# A minibinder for a bacterial nuclear transport factor 2 family protein

Target sequence: MSIQKMKEMFREMVISKNAALIPYYYHQEFLLYTNEQVTNYDEFLRSHQKYYATDIQYNVAYDEEAWVEQGNKLAGRVFITTSTKDTPPQKIEVILIAHYREDKLYRLWELTYPDWSKLPAFKE

Starting binder sequence: MSKEEQQEKFKKLSKKFFKAYEKAKKNGTEEDIDKVFNEFFKEMKKAGFEPEKILKFAKKLIKKF

The two are predicted to dock like this:
């Protein structure tokens, strides 16, 4: 159930760049831990509104063999490919642990390879 | 760091985080569990372990509920 909900979020929110869906998928007390950075719900929302307004395009692929789900917790690996009109696709490997509360993402721990915050597309 | 040193460091860190996770799960709060995951990801990335190894360990942590 959580695996399918996370895939739905990637499809409906990330690939479609629809930041309006953040309240639907993310708990108001959400904390994101990415590559030693901590981001709360409001920061997460504003950041995605910003990046979703740029020309960055997103595609997501899944390591279907990597999913593990136990109760309200989930571990997995996804691959996010980003591109712009003027740059070749950049593939980002994401290892994650997710904690769901009330059917929404409550906590998300991510390691990205490469570190997404160091990529030129995201430094604007 | 040699391959043997990496394997030994991974083994030490894995044991550390399994113990911390079990303690937090048994006697701690949700915040204590969050700290274990946060420290795990931080230390594993800093040590430069391959993503596949980190993923395998993360999966073991989830299964240990």
């Amino acid at each position: 159930m959580s695996i399918q909900k996370m895939k739905e979020m990637f499809r409906e929110m990330v690939i479609s760049k629809n930041a309006a869906l953040i309240p639907y998928y993310y708990h108001q007390e959400f904390l994101l831990y990415t590559n030693e950075q901590v981001t709360n719900y409001d920061e997460f929302l504003r950041s995605h509104q910003k990046y979703y307004a740029t020309d960055i395009q997103y595609n997501v692929a899944y390591d279907e063999e990597a999913w593990v789900e136990q109760g309200n917790k989930l571990a997995g690996r996804v691959f996010i490919t980003t591109s712009t009109k003027d740059t070749p696709p950049q593939k980002i490997e994401v290892i994650l642990i997710a904690h769901y509360r009330e059917d929404k993402l409550y906590r998300l721990w991510e390691l990205t390879y490469p570190d997404w915050s160091k990529l030129p597309a995201f430094k604007e | 760091m040699s391959k043997e040193e990496q394997q030994e460091k991974f083994k030490k860190l894995s044991k550390k985080f399994f113990k911390a996770y079990e303690k937090a799960k048994k006697n701690g709060t949700e915040e204590d569990i969050d700290k274990v995951f946060n420290e795990f990801f931080k230390e594993m990335k800093k040590a430069g372990f391959e993503p596949e190894k980190i993923l395998k360990f993360a999966k073991k942590l989830i299964k240990k509920f």

The site on this nuclear transport factor 2 family protein consists mostly of strands. Target Ile95, Ile97, Trp109 and Leu111 form a hydrophobic middle, bordered by polar residues that include Arg77, Arg101 and Arg107. The 65-residue binder lays helices 2 and 3 across it.

All structures and outcomes here are computed, and none is measured. Each mutant is compared with the baseline, the best design up to that point.

## Helix 3 and its preceding loop

The first mutant has phenylalanine in place of Pro51 and tryptophan in place of Ile62. The proline rests on target Glu93 and Tyr113, the isoleucine on target Val68, Lys73 and Ile97. One would expect this mutant to bind far more weakly than the baseline. No reliable pose emerges. Either large ring may crowd its site, but their effects cannot be separated.

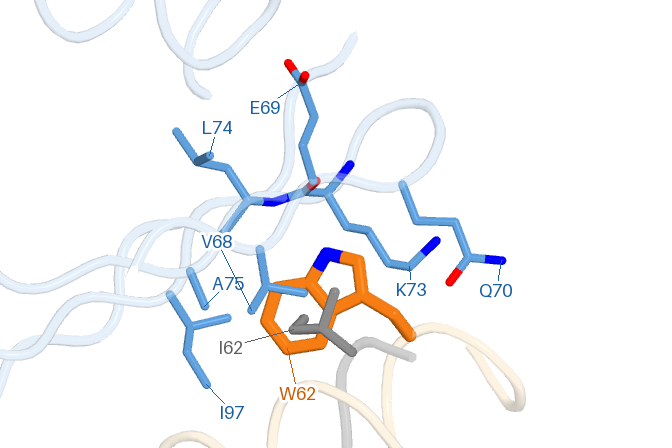
Tryptophan (orange) in place of Ile62 (gray), with target residues including Val68, Lys73 and Ile97 in blue. Here and below, any dashes link polar atoms that lie close in one sampled model; only those that persist from model to model count as bonds in the text.

Glycine in place of Ile54 removes a helix 3 side chain that lies against target Leu111. The glycine form is predicted to grip the target far less tightly, and its placement is uncertain. Glycine probably costs both a hydrophobic contact and some helix stability.

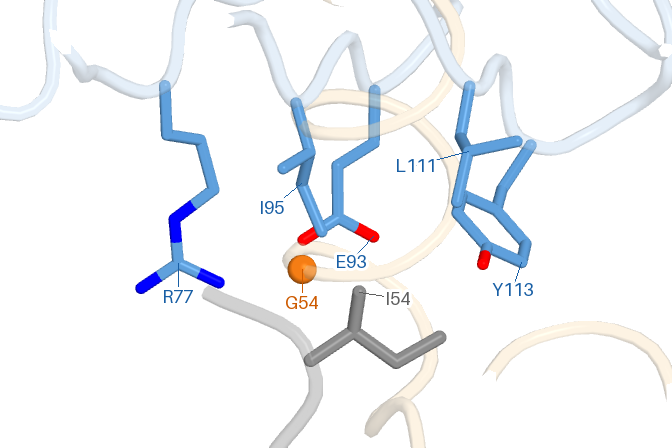
Glycine in place of Ile54, laid onto the earlier pose near target Ile95, Leu111 and Tyr113.

Next come tryptophan in place of Phe49, a loop residue that grazes target Tyr113, and valine in place of Pro51, which meets target Glu93 and Tyr113. With both in the binder, predicted affinity falls sharply. There is no dependable complex to inspect. Proline often suits the first turn of a helix, so its loss may matter, though the bulkier loop residue could too.

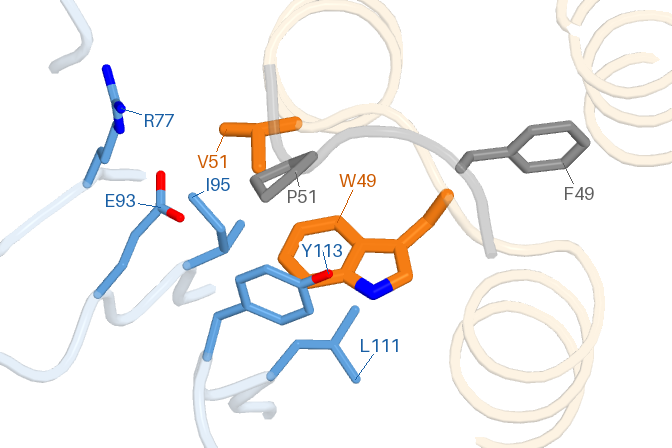
Valine in place of Pro51 and tryptophan in place of Phe49, near target Glu93 and Tyr113.

## The later turns of helix 2

Alanine in place of Lys42 comes with leucine in place of Lys45. Lys42 leans on target Glu36, while Lys45 lies on target Leu111 and hydrogen-bonds to target Asn35 and the Thr112 backbone. Think of this pair as a large downgrade to predicted binding. The mutant cannot be placed with confidence. Leucine's side chain cannot donate hydrogen bonds, which may account for part of the loss.

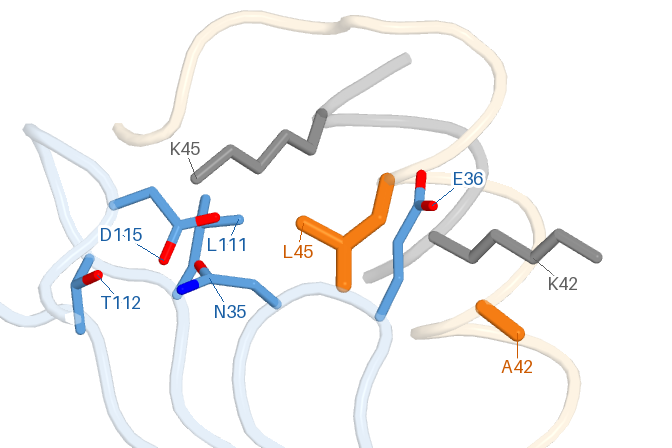
Leucine in place of Lys45 and alanine in place of Lys42, near target Asn35, Glu36 and Thr112.

Glutamine in place of Phe41 removes a ring seated on target Ile97, Trp109, Glu110 and Leu111. The prediction is a probable wash, and the baseline keeps phenylalanine. Gln41 touches target Tyr33 and Leu111 and hydrogen-bonds to the target backbone at Tyr33 and Glu110. These bonds may offset the loss of ring packing and of binder Lys45's hydrogen bonds.

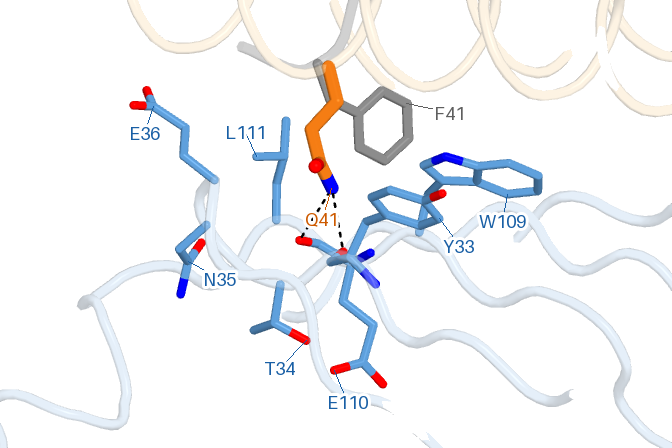
Glutamine in place of Phe41, near target Tyr33, Trp109, Glu110 and Leu111.

Another mutant has glutamate in place of Lys45, the donor to target Asn35 and Thr112, and glycine in place of Pro51, the helix 3 contact with target Glu93 and Tyr113. One would expect much weaker binding than the baseline's. No trustworthy pose results. Glutamate reverses the charge and glycine loosens the backbone, and either could be responsible.

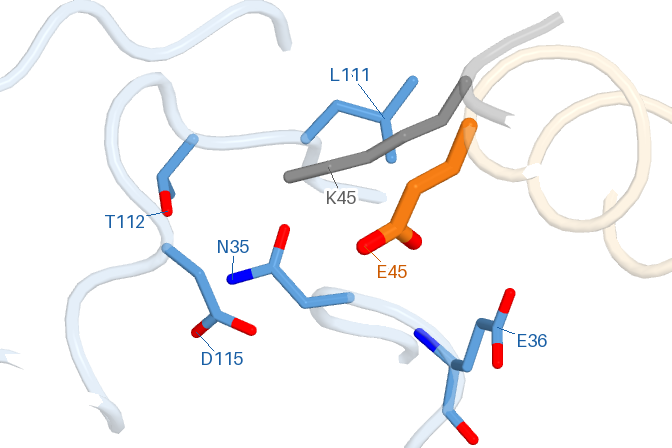
Glutamate in place of Lys45, near target Asn35, Glu36, Thr112 and Asp115.

## Around target His99 and Trp109

Phenylalanine in place of Asp34 changes a helix 2 residue that contacts target Trp109 and forms a salt bridge with target Arg107. The phenylalanine form is predicted to grip more tightly and becomes the baseline. Its ring spreads over target His99, Tyr106, Arg107 and Trp109. Covering this largely aromatic patch appears to be worth more than the salt bridge.

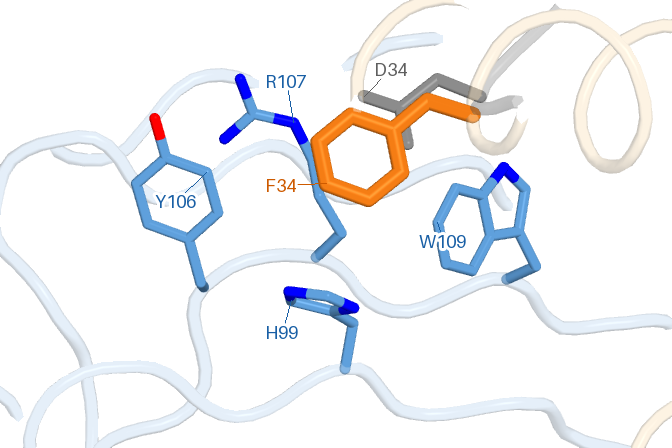
Phenylalanine in place of Asp34, near target His99, Tyr106, Arg107 and Trp109.

On helix 3, leucine in place of Ile54 and tyrosine in place of Ala58 alter contacts with target Leu111 and Ile97, respectively. When both go in, predicted affinity falls. Leu54 adds target Ile95, and Tyr58 adds target Ala75 and a hydrogen bond to target His99. However, binder Glu30 loses its bond to that histidine, and Phe34 leaves target His99 and Tyr106. The tyrosine may be displacing more useful contacts.

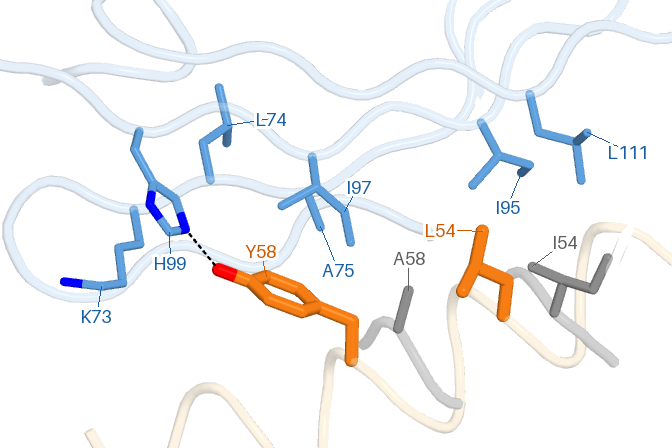
Tyrosine in place of Ala58 and leucine in place of Ile54, near target Ala75, Ile95, Ile97 and His99.

Glutamine in place of Asn38 is paired with isoleucine in place of Phe49. Asn38, on helix 2, touches target Tyr33 and hydrogen-bonds to target Trp109, while Phe49 skims target Tyr113. Think of the pair as a predicted upgrade, and both substitutions carry forward. Gln38 keeps only the Tyr33 contact, and Ile49 remains peripheral, so the local contacts explain little. The benefit may lie elsewhere: binder Phe40 reaches target Ile97, Phe41 reaches target Ile95, and Lys45 regains a bond to target Asn35 that lapses with the arrival of Phe34.

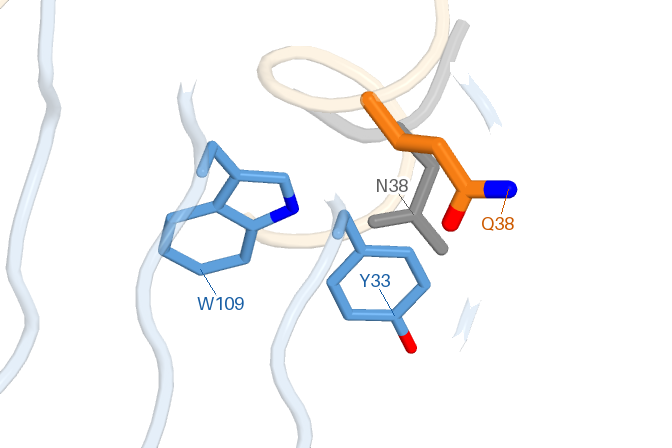
Glutamine in place of Asn38, near target Tyr33 and Trp109.

Aspartate in place of Glu30 and methionine in place of Phe37 both fall on helix 2. Glu30 hydrogen-bonds to target His99 and forms a salt bridge with target Arg101, and Phe37 covers target Lys73, Ile97 and Trp109. The computed verdict is a probable large impairment. Asp30 only brushes Arg101, and Met37 keeps Ile97 and Trp109 but loses Lys73. The shorter acid seems to lack reach, and losing the ring may add to the cost.

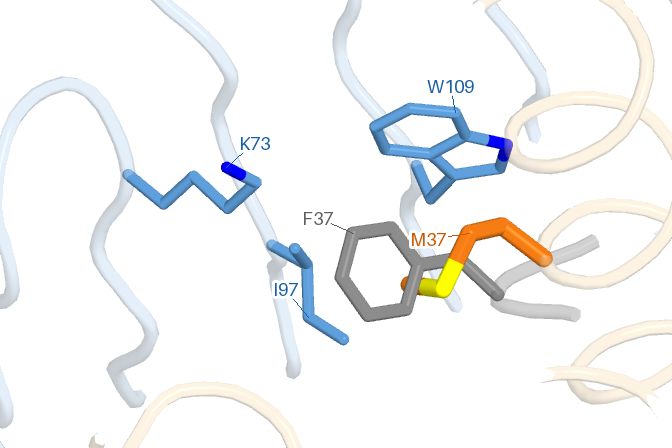
Methionine in place of Phe37, near target Lys73, Ile97 and Trp109.

## Along the face of helix 2

Threonine in place of Lys42 and arginine in place of Lys45 change the residue beside target Glu36 and the one engaging target Asn35, Leu111 and Thr112. One would expect this mutant to bind more tightly, and it becomes the baseline. Thr42 still meets Glu36, while Arg45 keeps the lysine's contacts and adds target Tyr113. Its broad guanidinium group plausibly offers extra packing alongside the hydrogen bonds, although threonine may contribute.

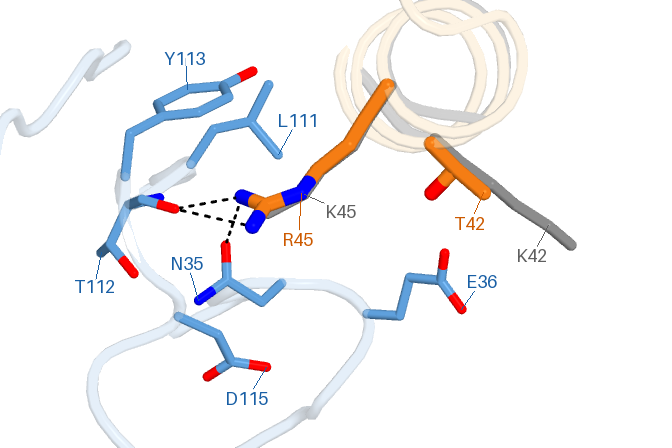
Arginine in place of Lys45 and threonine in place of Lys42, near target Asn35, Glu36, Thr112 and Tyr113.

Serine in place of Phe34 takes the ring off target His99, Tyr106, Arg107 and Trp109, and tryptophan in place of Phe40 enlarges a residue resting on target Ile97. This form is modelled as gripping less tightly. Ser34 touches target Tyr33 and Trp109, bonding to the latter through its own backbone, and Trp40 hardly reaches Ile97. Reduced hydrophobic coverage at either position could explain the result.

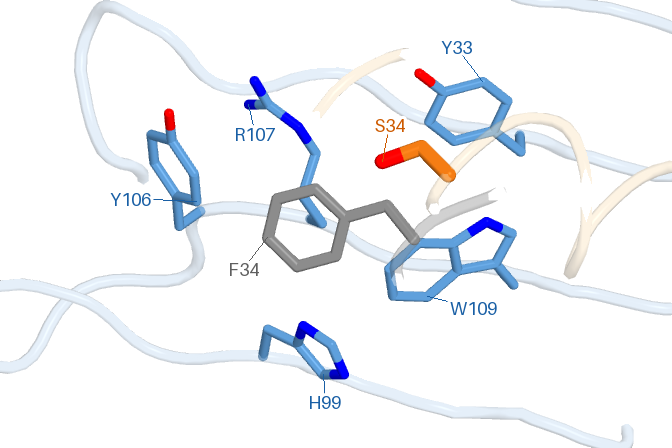
Serine in place of Phe34, near target Tyr33, His99, Tyr106 and Trp109.

Leucine in place of Glu30 removes the polar partner of target His99 and Arg101, while arginine in place of Ile33 changes a residue that just reaches target Lys73. With these substitutions, computed affinity falls. Leu30 settles against target His99, Tyr106 and Arg107, and Arg33 finds no lasting partner. The new packing may be a poor exchange for glutamate's hydrogen bond and salt bridge.

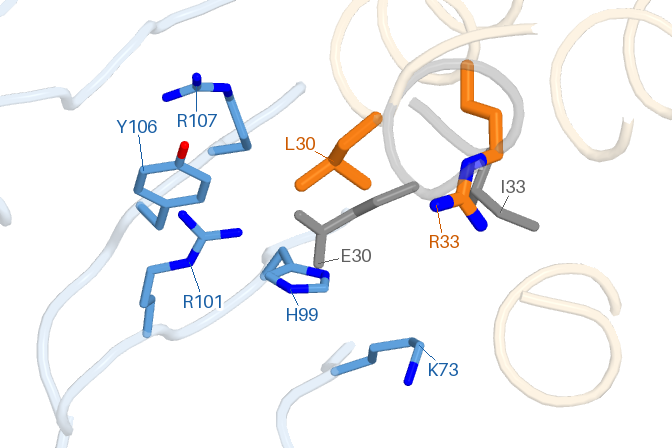
Leucine in place of Glu30 and arginine in place of Ile33, near target Lys73, His99 and Arg101.

Leucine in place of Phe41 shrinks a side chain that now spans target Ile95, Ile97, Trp109, Glu110 and Leu111. Think of it as a downgrade to predicted binding. Leu41 retains only Trp109 and Leu111. Since glutamine is neutral here on an earlier baseline, hydrophobicity alone seems not to be the requirement: leucine gives up the ring's reach without offering hydrogen bonds in return.

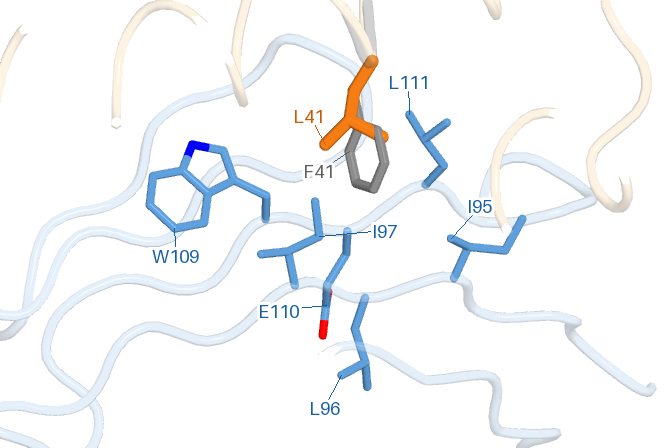
Leucine in place of Phe41, near target Ile95, Ile97, Trp109 and Leu111.

Glycine in place of Glu30, with no accompanying substitution, removes the side chain linking target His99 and Arg101. The prediction is a probable impairment, and a large one. Gly30 makes no sustained contact, and binder Phe34 shifts from target His99 and Tyr106 toward target Leu31, Leu32 and Tyr33. Glutamate likely anchors this end of the helix, and glycine's flexibility may compound its loss.

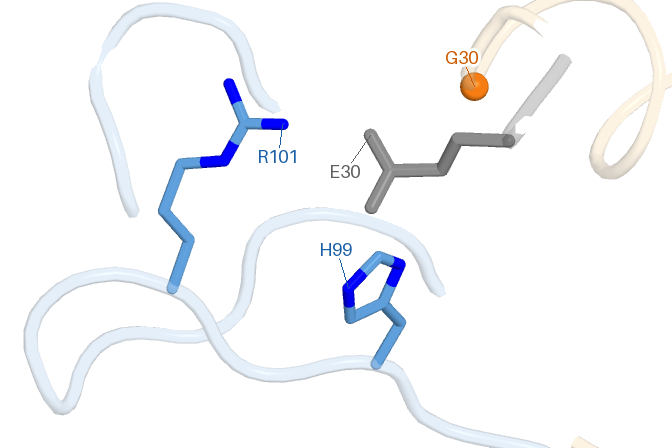
Glycine in place of Glu30, near target His99 and Arg101.

## The rim of the site

Histidine in place of Phe34 comes with lysine in place of Glu52. Phe34 covers target His99, Tyr106, Arg107 and Trp109, and Glu52, on helix 3, forms a salt bridge with target Arg77. One would expect weaker binding than the baseline's. His34 gains a hydrogen bond to His99 but loses Arg107, and Lys52 scarcely meets Arg77. Like charges facing each other are a plausible cause, as is the smaller, more polar ring.

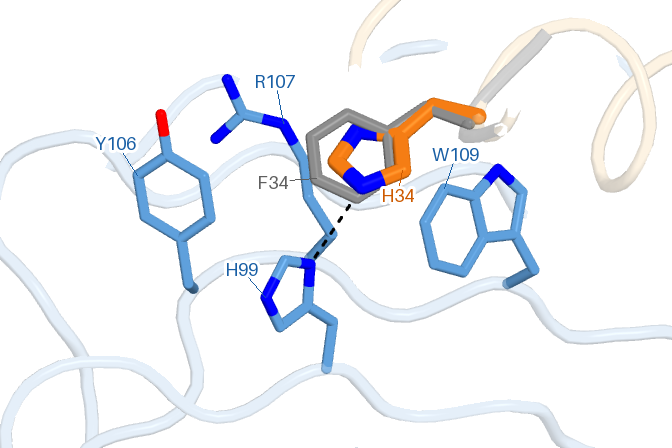
Histidine in place of Phe34, near target His99, Tyr106, Arg107 and Trp109.

Leucine in place of Lys59 alters a helix 3 residue that lies on target Ala66 and Val68 and bonds to the target Glu65 backbone. Arginine in place of Phe65 alters the binder's terminal residue, which grazes target Gln70. This form is predicted to grip about as tightly, and the baseline stands. Leu59 trades the hydrogen bond for contact with target Ala75, perhaps an even exchange, while Arg65 stays marginal.

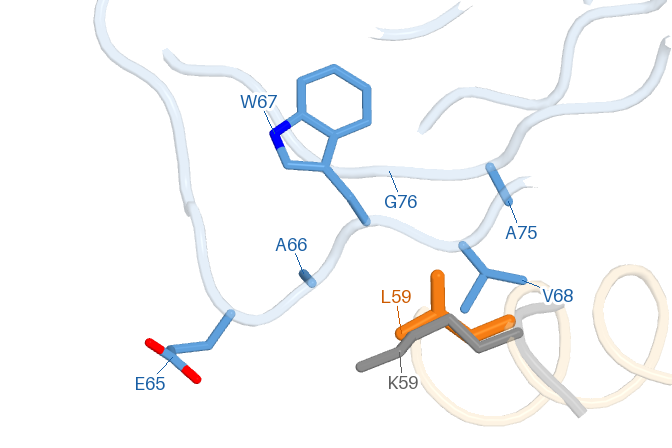
Leucine in place of Lys59, near target Glu65, Ala66, Val68 and Ala75.

Glutamine in place of Arg45 is combined with isoleucine in place of Leu55. The arginine engages target Asn35, Leu111, Thr112 and Tyr113, and the leucine, on helix 3, fits against target Gly76, Arg77 and Ile95. When both go into the binder, predicted affinity drops steeply. Gln45 keeps the same partners, and Ile55 loses only Arg77, so the contacts hardly explain so large a drop. The missing positive charge or isoleucine's different branching may matter.

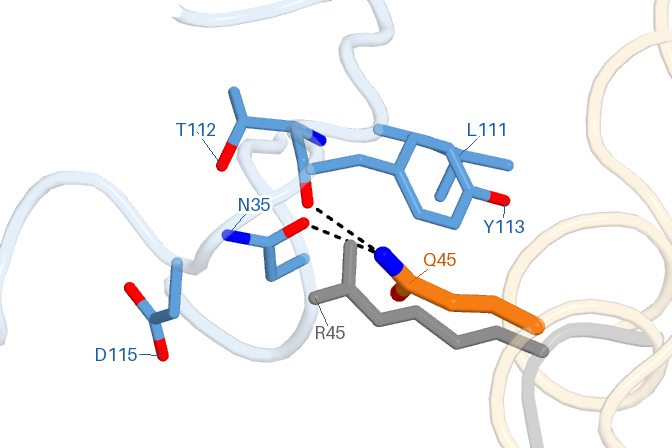
Glutamine in place of Arg45, near target Asn35, Thr112, Tyr113 and Asp115.

## The whole interface

The best design carries Phe34, Gln38, Thr42, Arg45 and Ile49. It is predicted to bind far better than the starting binder, with a confidently modelled interface.

Its sequence: MSKEEQQEKFKKLSKKFFKAYEKAKKNGTEEDIFKVFQEFFTEMRKAGIEPEKILKFAKKLIKKF

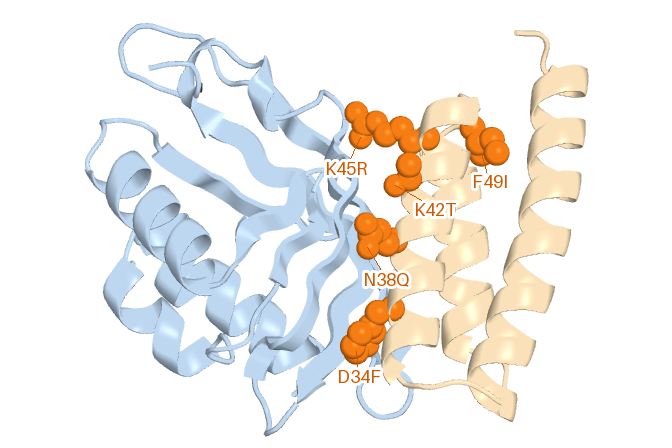
The final complex, with the target pale blue, the binder pale orange and side chains that differ from the start as orange spheres.

The predictions favor a helix 2 with an aromatic middle and charged ends. Binder Phe34 covers the patch around target His99 and Tyr106, while Phe37, Phe40 and Phe41 cover the hydrophobic strands. At position 41, glutamine appears tolerable but leucine falls short. Position 30 seems to need an acid long enough to reach target His99 and Arg101, and position 45 a long, positive hydrogen-bond donor for target Asn35 and Thr112. The evidence for Arg45, like that for Gln38, Thr42 and Ile49, comes only from paired substitutions.

On helix 3, the predictions favor keeping Pro51, aliphatic Ile54, Leu55 and Ile62, a small Ala58, and Glu52 opposite target Arg77. Binder positions 59 and 65 look more permissive. They argue against glycine at positions 30 and 54 and, less directly, against large rings at 51, 58 and 62 and charge reversals at 45 and 52.